# A minibinder on the loop, strands and helix of a reductase

A proline in a loop of the target, a reductase, was the landmark of this binding site. Side chains from two helices of a 69-residue minibinder gathered around its ring, and the rest of the site spread over neighboring strands, loops and a helix. All structures and binding effects described here were predicted by computation, and none should be taken as an experimental result.

Target sequence: MISKYKKDYEKTVMGYLSYLPDFKNIKNLQEEMKLYTSDSNQFEVLIYQQDGNARGIVGIQEEKDFIIIRYLSLDPTMRDEKTKQLVMNDLKHLYTDKMITALPNWASLLNYLKENKTDE

Starting binder sequence: MSVEEIIARILLAAAGEKFSKKLYKKLKPIIEKAIKTNGRYKTYDDFLDFHAENSMELYELAKEILKNN

Folding the sequences together gives this model.
């Protein structure tokens, strides 16, 4: 299950961000958190949960007709193909009416959306 | 929105830049060249293949262009 950020998850999100190289720098981490605690903008962090437990986060930038995946951070023990497939399926269900894209270094995640060879 | 504009918005997002027509105009030639070379944009899967195969190289070129030398 994937859901939008809530304040209760602030420490959890900070923890998952710190696994990402860019956010090992505390200044960068603090600036990133400002995106998610501010009033509406293009940037959202989504919480990935299994059995009611947070297992990772997905950062996105929302455009008019598509979304851009900015990062994926999972528990170190859950970075397998099956979990990535589940995350991408949940993301597609949350953004049914939008094209899903990604930053260049996350483009390989989009392969999990190719379950349909002729998806329009 | 055209495939060229979608790619430009992704590249600008990667560079930490806000979209503008000025920046798009700077990036459009390298995007168009890459698309012309690939030539297979009929489906969403075609776009995903292009993005996976070309976007890192395009991003490196975009960074050079955005330096404004």
């Amino acid at each position: 299950m994937i859901s939008k950020y809530k304040k209760d998850y602030e420490k959890t999100v900070m923890g998952y961000l710190s696994y990402l190289p860019d956010f090992k720098n505390i200044k960068n981490l603090q600036e990133e958190m400002k995106l998610y605690t501010s009033d509406s903008n293009q940037f959202e962090v989504l919480i990935y949960q299994q059995d009611g437990n947070a297992r990772g986060i997905v950062g996105i930038q929302e455009e008019k007709d598509f979304i851009i995946i900015r990062y994926l951070s999972l528990d170190p023990t859950m970075r397998d193909e099956k979990t990535k497939q589940l995350v991408m399926n949940d993301l597609k269900h949350l953004y049914t009416d939008k094209m899903i894209t990604a930053l260049p270094n996350w483009a390989s995640l989009l392969n999990y959306l190719k379950e349909n060879k002729t998806d329009e | 929105m055209s495939v060229e504009e979608i790619i430009a918005r992704i590249l600008l997002a990667a560079a930490g830049e806000k979209f503008s027509k000025k920046l798009y105009k700077k990036l459009k030639p390298i995007i168009e060249k890459a698309i012309k070379t690939n030539g297979r944009y009929k489906t969403y899967d075609d776009f995903l293949d292009f993005h996976a195969e070309n976007s890192m190289e395009l991003y490196e070129l975009a960074k050079e262009i955005l330096k404004n030398n």

That proline, P104, met binder A14 from helix 1 and S55, M56 and Y59 from helix 3. Binder M1, I6 and R9 surrounded target F66, while binder I10, Y44 and F47 covered the strand surface formed by target I68, M99 and T101. Binder helix 3 also reached the target helix bearing A107, L110 and K114. Each mutant was made from, and compared with, the best design up to that point, called the working design.

## Around the target's E63 and P104 loops

The first mutant combined A13N in helix 1 with H51W in helix 3, and the calculation strongly disfavored it. Binder A13 had only grazed target Q61, I68 and L103, whereas the asparagine hydrogen-bonded to Q61 and lay against the other two. The tryptophan kept the histidine's hydrogen bond to the backbone of target A102 but leaned on P104 instead of A107, and binder I10 gained contact with target L103. These contacts did not explain the loss, and neither mutation could be blamed alone.

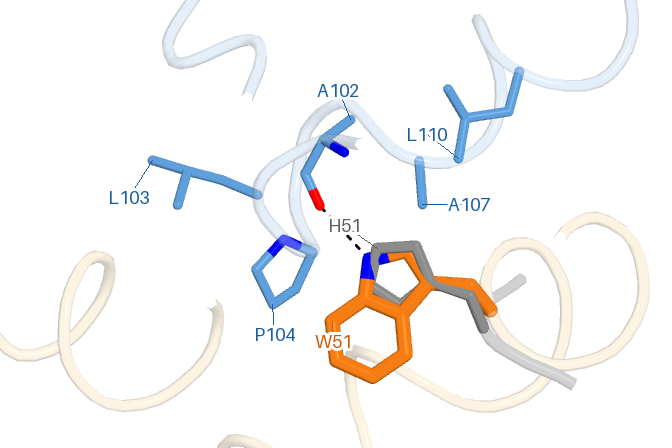
H51W beside target A102, L103, P104, A107 and L110, with the old side chain in gray, the new one in orange and target residues in blue. In every panel, a dashed line is a polar contact in that particular model; only those that persist from model to model count as bonds in the text.

R9G, in helix 1, brought a large predicted loss. The arginine had formed a salt bridge with target E63 and rested against F66, making use of both its charged tip and its long hydrocarbon stem. Glycine, which has no side chain, made no lasting contact, and the binder shifted on the target. Losing this anchor was the likely cause, although glycine's flexibility may also have weakened the helix.

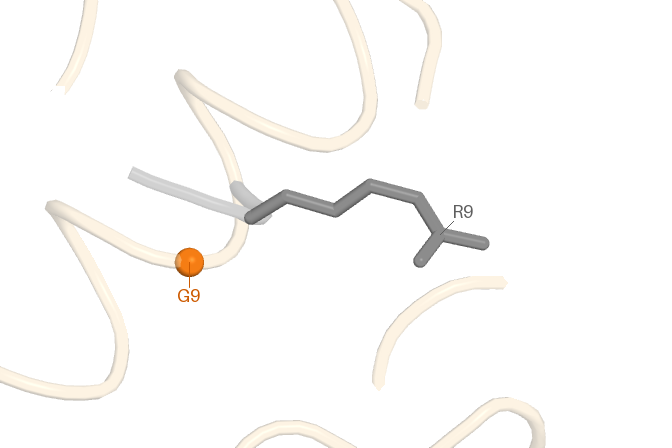
R9G, with the old binder laid onto the new pose and no target residue close enough to be drawn.

The calculation strongly disfavored A14L, farther along helix 1. Alanine had set its methyl group against target P104, but with leucine the binder could not be placed reliably on the target. There were thus no new contacts to inspect, though a reasonable inference was that the space beside the proline was too tight for leucine. The starting sequence remained the working design.

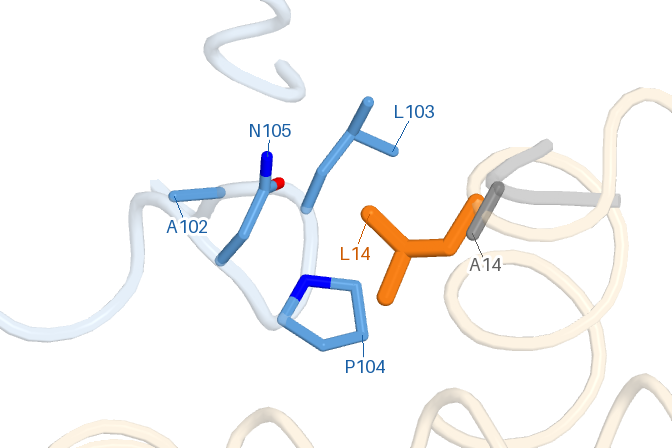
A14L laid onto the earlier design's pose, beside target A102, L103, P104 and N105.

## Binder helix 3 and the target helix

A52V, in helix 3, gave a predicted gain and was carried forward. Alanine had only brushed target A107, while valine reached N111 on the same helix. Elsewhere, binder L48 lost contact with target K114, and binder H51 with target A107. The larger nonpolar side chain probably filled the space between the helices better, enough to outweigh those losses.

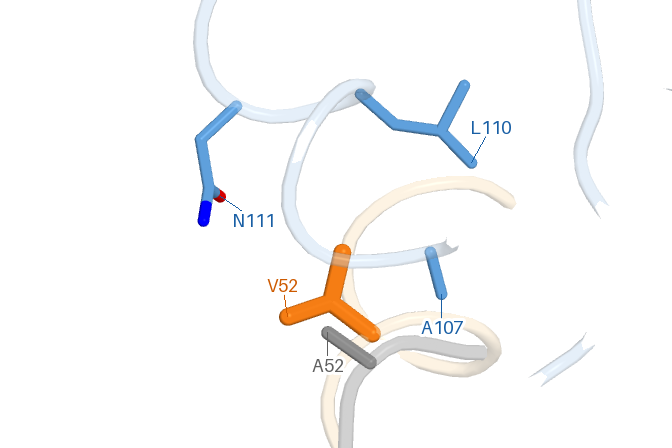
A52V with target A107, L110 and N111.

On this new working design, L48M left predicted binding about the same. The leucine, one turn before V52, had touched target L110, and the longer, more flexible methionine touched L113 and K114 as well. A wider reach did not amount to a better interface, and leucine stayed.

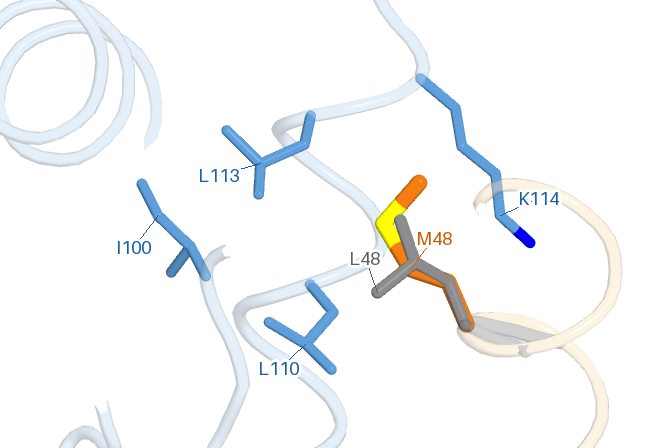
L48M among target I100, L110, L113 and K114.

L61K, late in helix 3, was neither favored nor disfavored by the calculation. Neither leucine nor lysine held a contact with the target, which probably explained why exchanging a hydrocarbon for a charge mattered so little. The mutation was not kept.

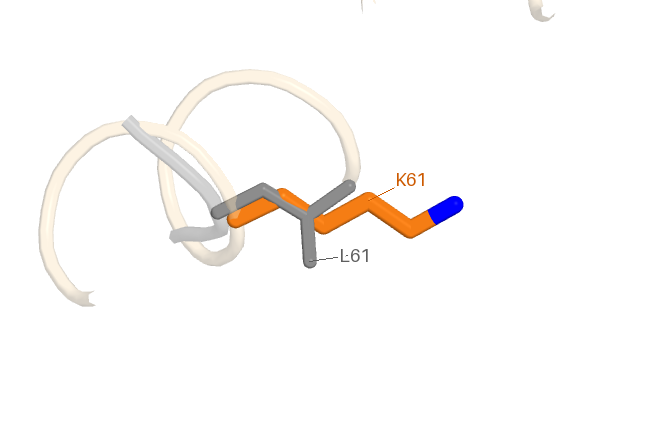
L61K, with no target residue near enough to be drawn.

V52L also made no appreciable predicted difference. Leucine lay against target A107 and S108, where valine had met N111. Binder Y44, L48 and H51 picked up contacts with target L113, K114 and A107 respectively, while binder I6 lost one with target M99. Since leucine served about as well as valine, the earlier gain seemed to reflect added nonpolar bulk more than any particular need for N111. The working design retained V52.

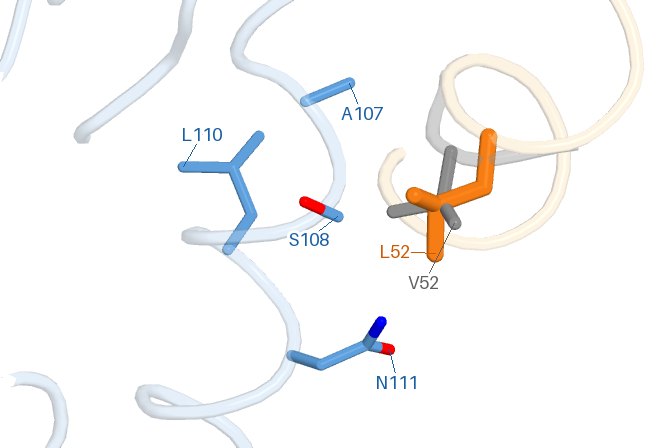
V52L next to target A107, S108, L110 and N111.

## The surfaces around target F66 and P104

I6Y, in helix 1, produced a large predicted loss. Isoleucine had touched both target F66 and M99. Tyrosine kept M99 but left F66 for T101, to which it formed a hydrogen bond. The salt bridge from binder R9 to target E63 disappeared, as did the contacts of binder I10 with target I68 and binder F47 with target M99. Binder H51 and V52 gained contact with target A107, and V52 with target S108 too. The bulky ring apparently unsettled the fit across the strands, at a cost that the new interactions could not repay.

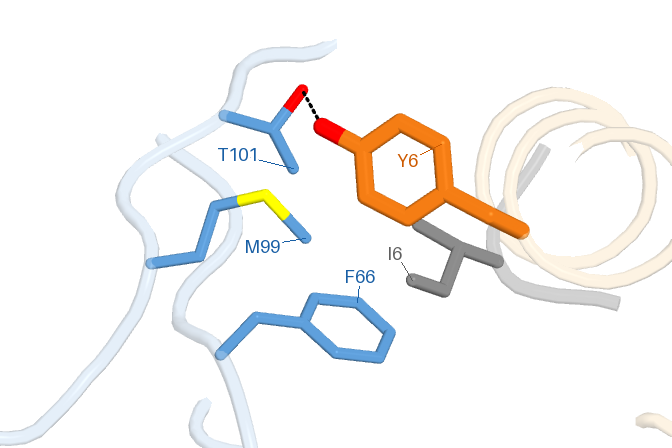
I6Y with target F66, M99 and T101.

A14L, now made in the design carrying V52, was again strongly disfavored by the calculation. In place of a complex with alanine seated on target P104, the prediction offered no dependable arrangement. The change in helix 3 had evidently done nothing to accommodate leucine here.

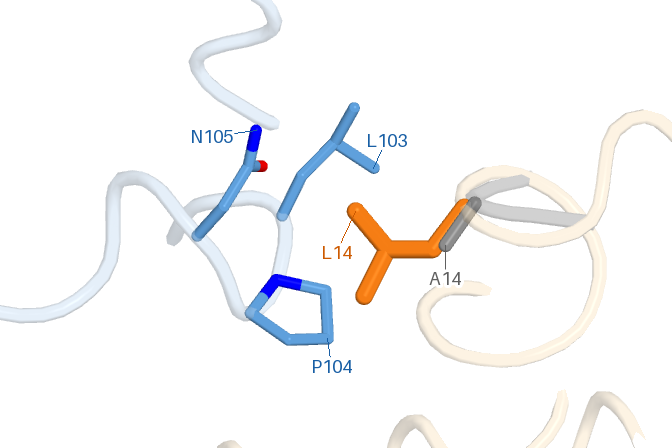
A14L superimposed on the earlier design's pose, near target L103, P104 and N105.

With M56Q, in helix 3, predicted binding was essentially unchanged. Methionine had touched target P104 and N105, and glutamine, similar in length but polar, kept only P104. The N105 contact therefore looked dispensable, but the mutation offered no advantage and was set aside.

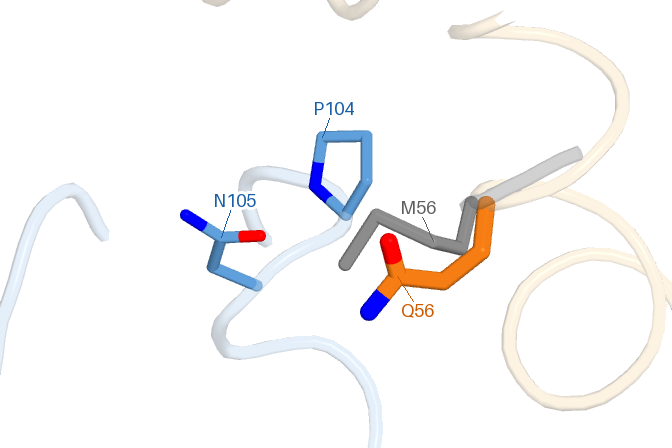
M56Q beside target P104 and N105.

R9Y led to a predicted loss. Tyrosine hydrogen-bonded to target E63 and lay against E63, F66 and I68, but the arginine's salt bridge was gone, and binder I6 lost touch with target F66. Taken with the glycine mutant, this suggested that a neutral side chain could fill part of the arginine's role, while a positive charge was the better partner for the target's glutamate.

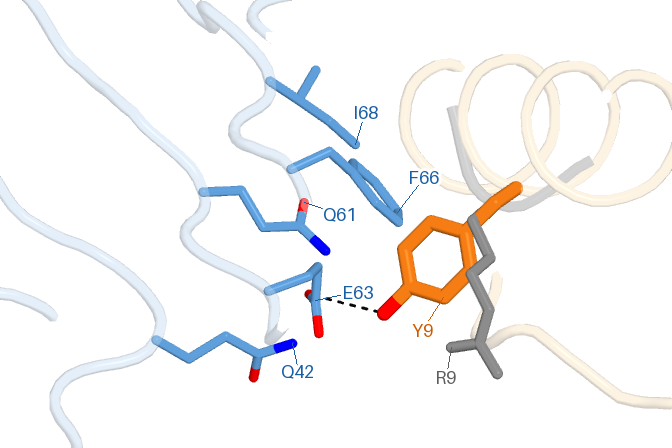
R9Y among target Q42, Q61, E63, F66 and I68.

A large predicted loss followed from A14V. As with leucine, replacing the alanine that sat on target P104 left no trustworthy model of the complex. Valine is smaller than leucine, but it branches close to the backbone and is less at home in a helix. Crowding at the proline was the simplest explanation for both substitutions, and A14 stayed.

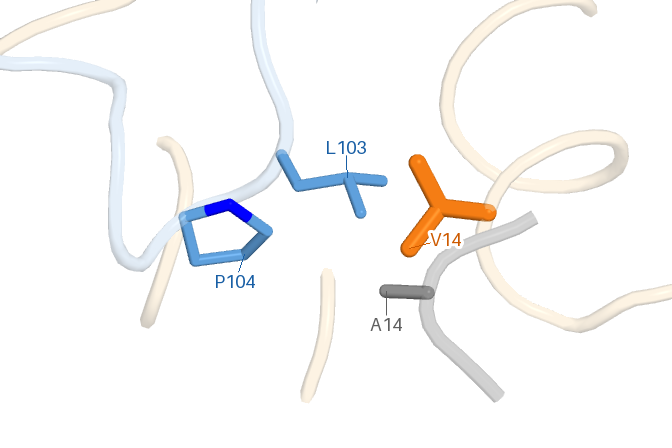
A14V placed on the earlier design's pose, with target L103 and P104.

## Along binder helix 3 and the segment before it

The calculation favored L48R, which joined A52V in the working design. Arginine rested on target L110 as leucine had, presumably through its hydrocarbon stem. Binder Y44 gained contact with target L113, binder V52 moved from target N111 to A107, and the salt bridge between binder D49 and target K114 was lost. Helix 3 may have settled into a better position, but the contacts did not clearly explain the gain, and they showed no partner for the new charge.

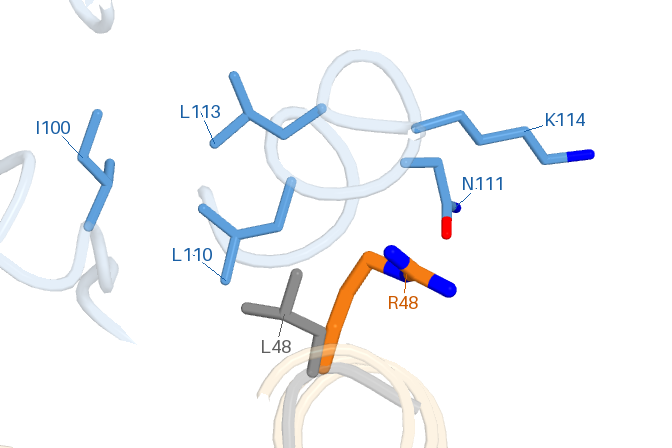
L48R with target I100, L110, N111, L113 and K114.

Y44F, early in helix 3, was disfavored by the calculation. Tyrosine had touched target M99 and L113 and hydrogen-bonded to the backbone of I100. Phenylalanine kept only M99, and binder F47 also lost contact with target T101. Because the two side chains differ only by a hydroxyl, its hydrogen bond probably helped to hold this end of the helix against the target strand. The tyrosine was retained.

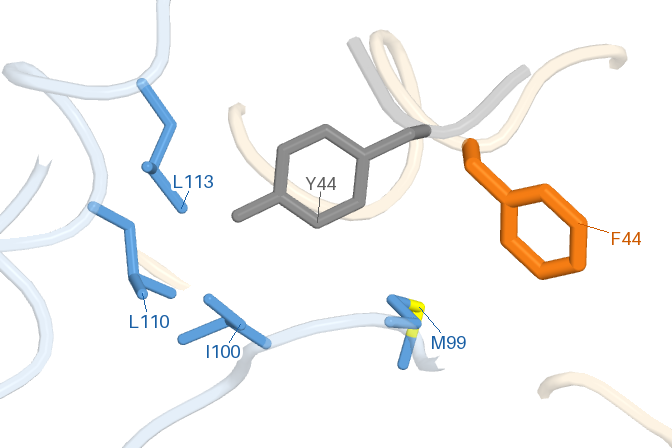
Y44F beside target M99, I100, L110 and L113.

T37E, in helix 2, brought neither a predicted gain nor a loss. The threonine had no persistent contact with the target, and the glutamate found none, so the added negative charge seemed to have little bearing on the interface. It was not carried forward.

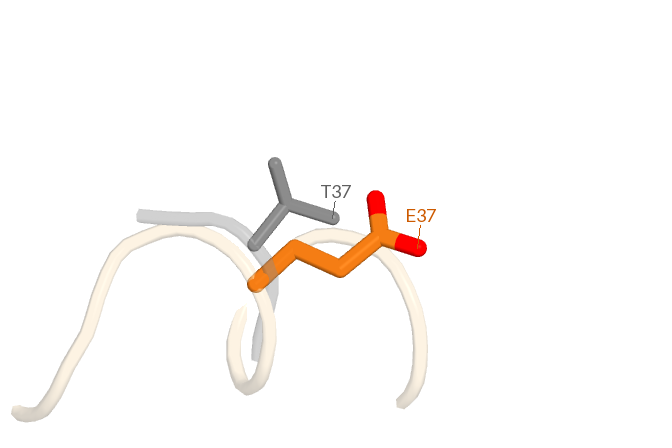
T37E, with no target residue close enough to appear.

Y41P, in the loop before helix 3, and H51Y, within that helix, together gave a predicted gain, and both entered the working design. Binder position 41 made no regular contact with the target before or after. At position 51, tyrosine preserved the hydrogen bond to the backbone of target A102 and added close contact with A102, A107 and L110. Binder I10 also reached target L103, while binder M56 let go of target N105. The ring may have filled the space between the target's strand and helix, and proline may have stiffened the binder's loop, but neither mutation was tested alone, so the credit belonged to the pair.

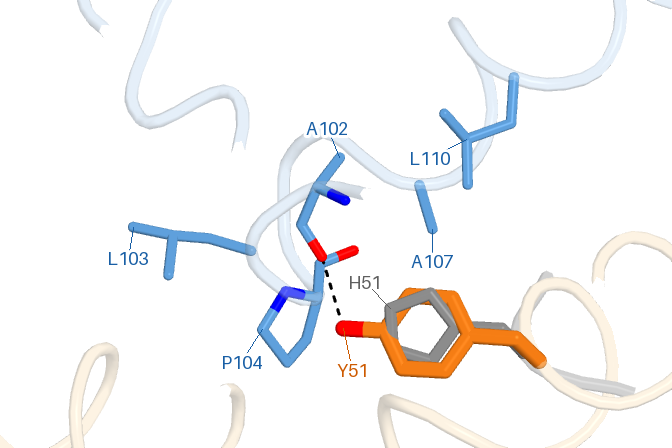
H51Y among target A102, L103, P104, A107 and L110.

Y59I, farther along helix 3, left the prediction about where it was. Isoleucine lay against target P104 just as tyrosine had, suggesting that this side of the proline did not require an aromatic ring. The working design kept Y59.

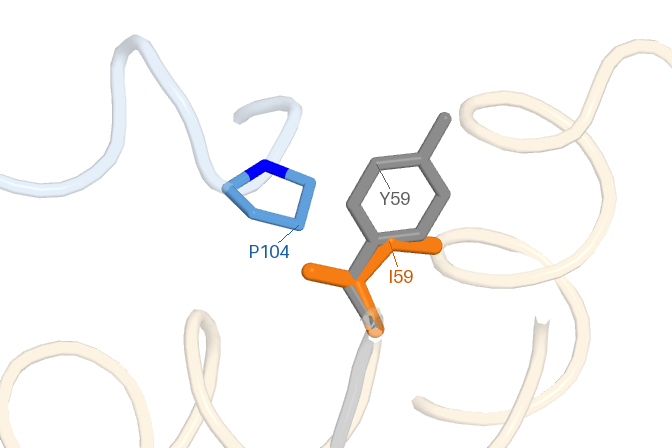
Y59I next to target P104.

## What the target asked of a binder

The best design overall carried Y41P, L48R, H51Y and A52V. It showed a large predicted gain over the start, and its interface was modelled with confidence.

Final binder sequence: MSVEEIIARILLAAAGEKFSKKLYKKLKPIIEKAIKTNGRPKTYDDFRDFYVENSMELYELAKEILKNN

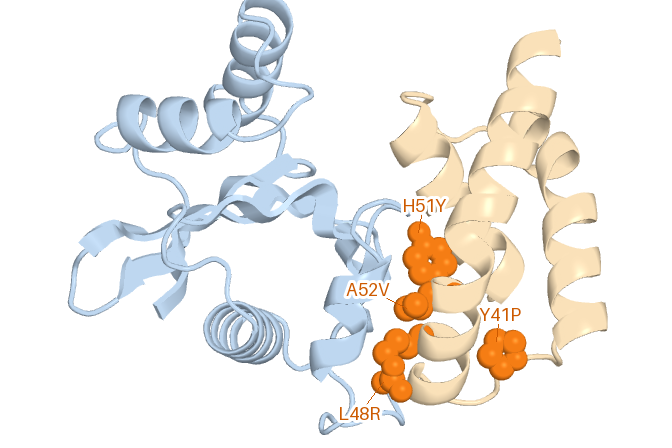
The whole final complex, with the target in pale blue, the binder in pale orange and the side chains that differ from the start as orange spheres.

On binder helix 1, the predictions favored alanine at position 14 against target P104, arginine at 9 to pair with target E63 and cover F66, and isoleucine at 6 against target F66 and M99. They argued against leucine or valine at 14, glycine or tyrosine at 9, and tyrosine at 6. Binder I10 and F47 supplied further nonpolar cover for the target strands, although neither was varied.

On binder helix 3, they favored tyrosine over phenylalanine at 44, where the hydroxyl could reach the backbone of target I100. Position 48 did best with arginine over target L110, and position 52 with a medium nonpolar side chain, valine or leucine, facing the target helix. Tyrosine at 51, bonded to the backbone of target A102, was favored in company with binder P41, whereas tryptophan there was strongly disfavored in company with binder N13. Binder positions 56 and 59 tolerated the substitutions tried, both of which kept contact with target P104, and changes at 37 and 61, off the interface, made little difference. Overall, the predictions favored a binder that stayed small where helix 1 met the proline, preserved its polar links to target E63 and the strand backbone, and fitted closely against the target helix.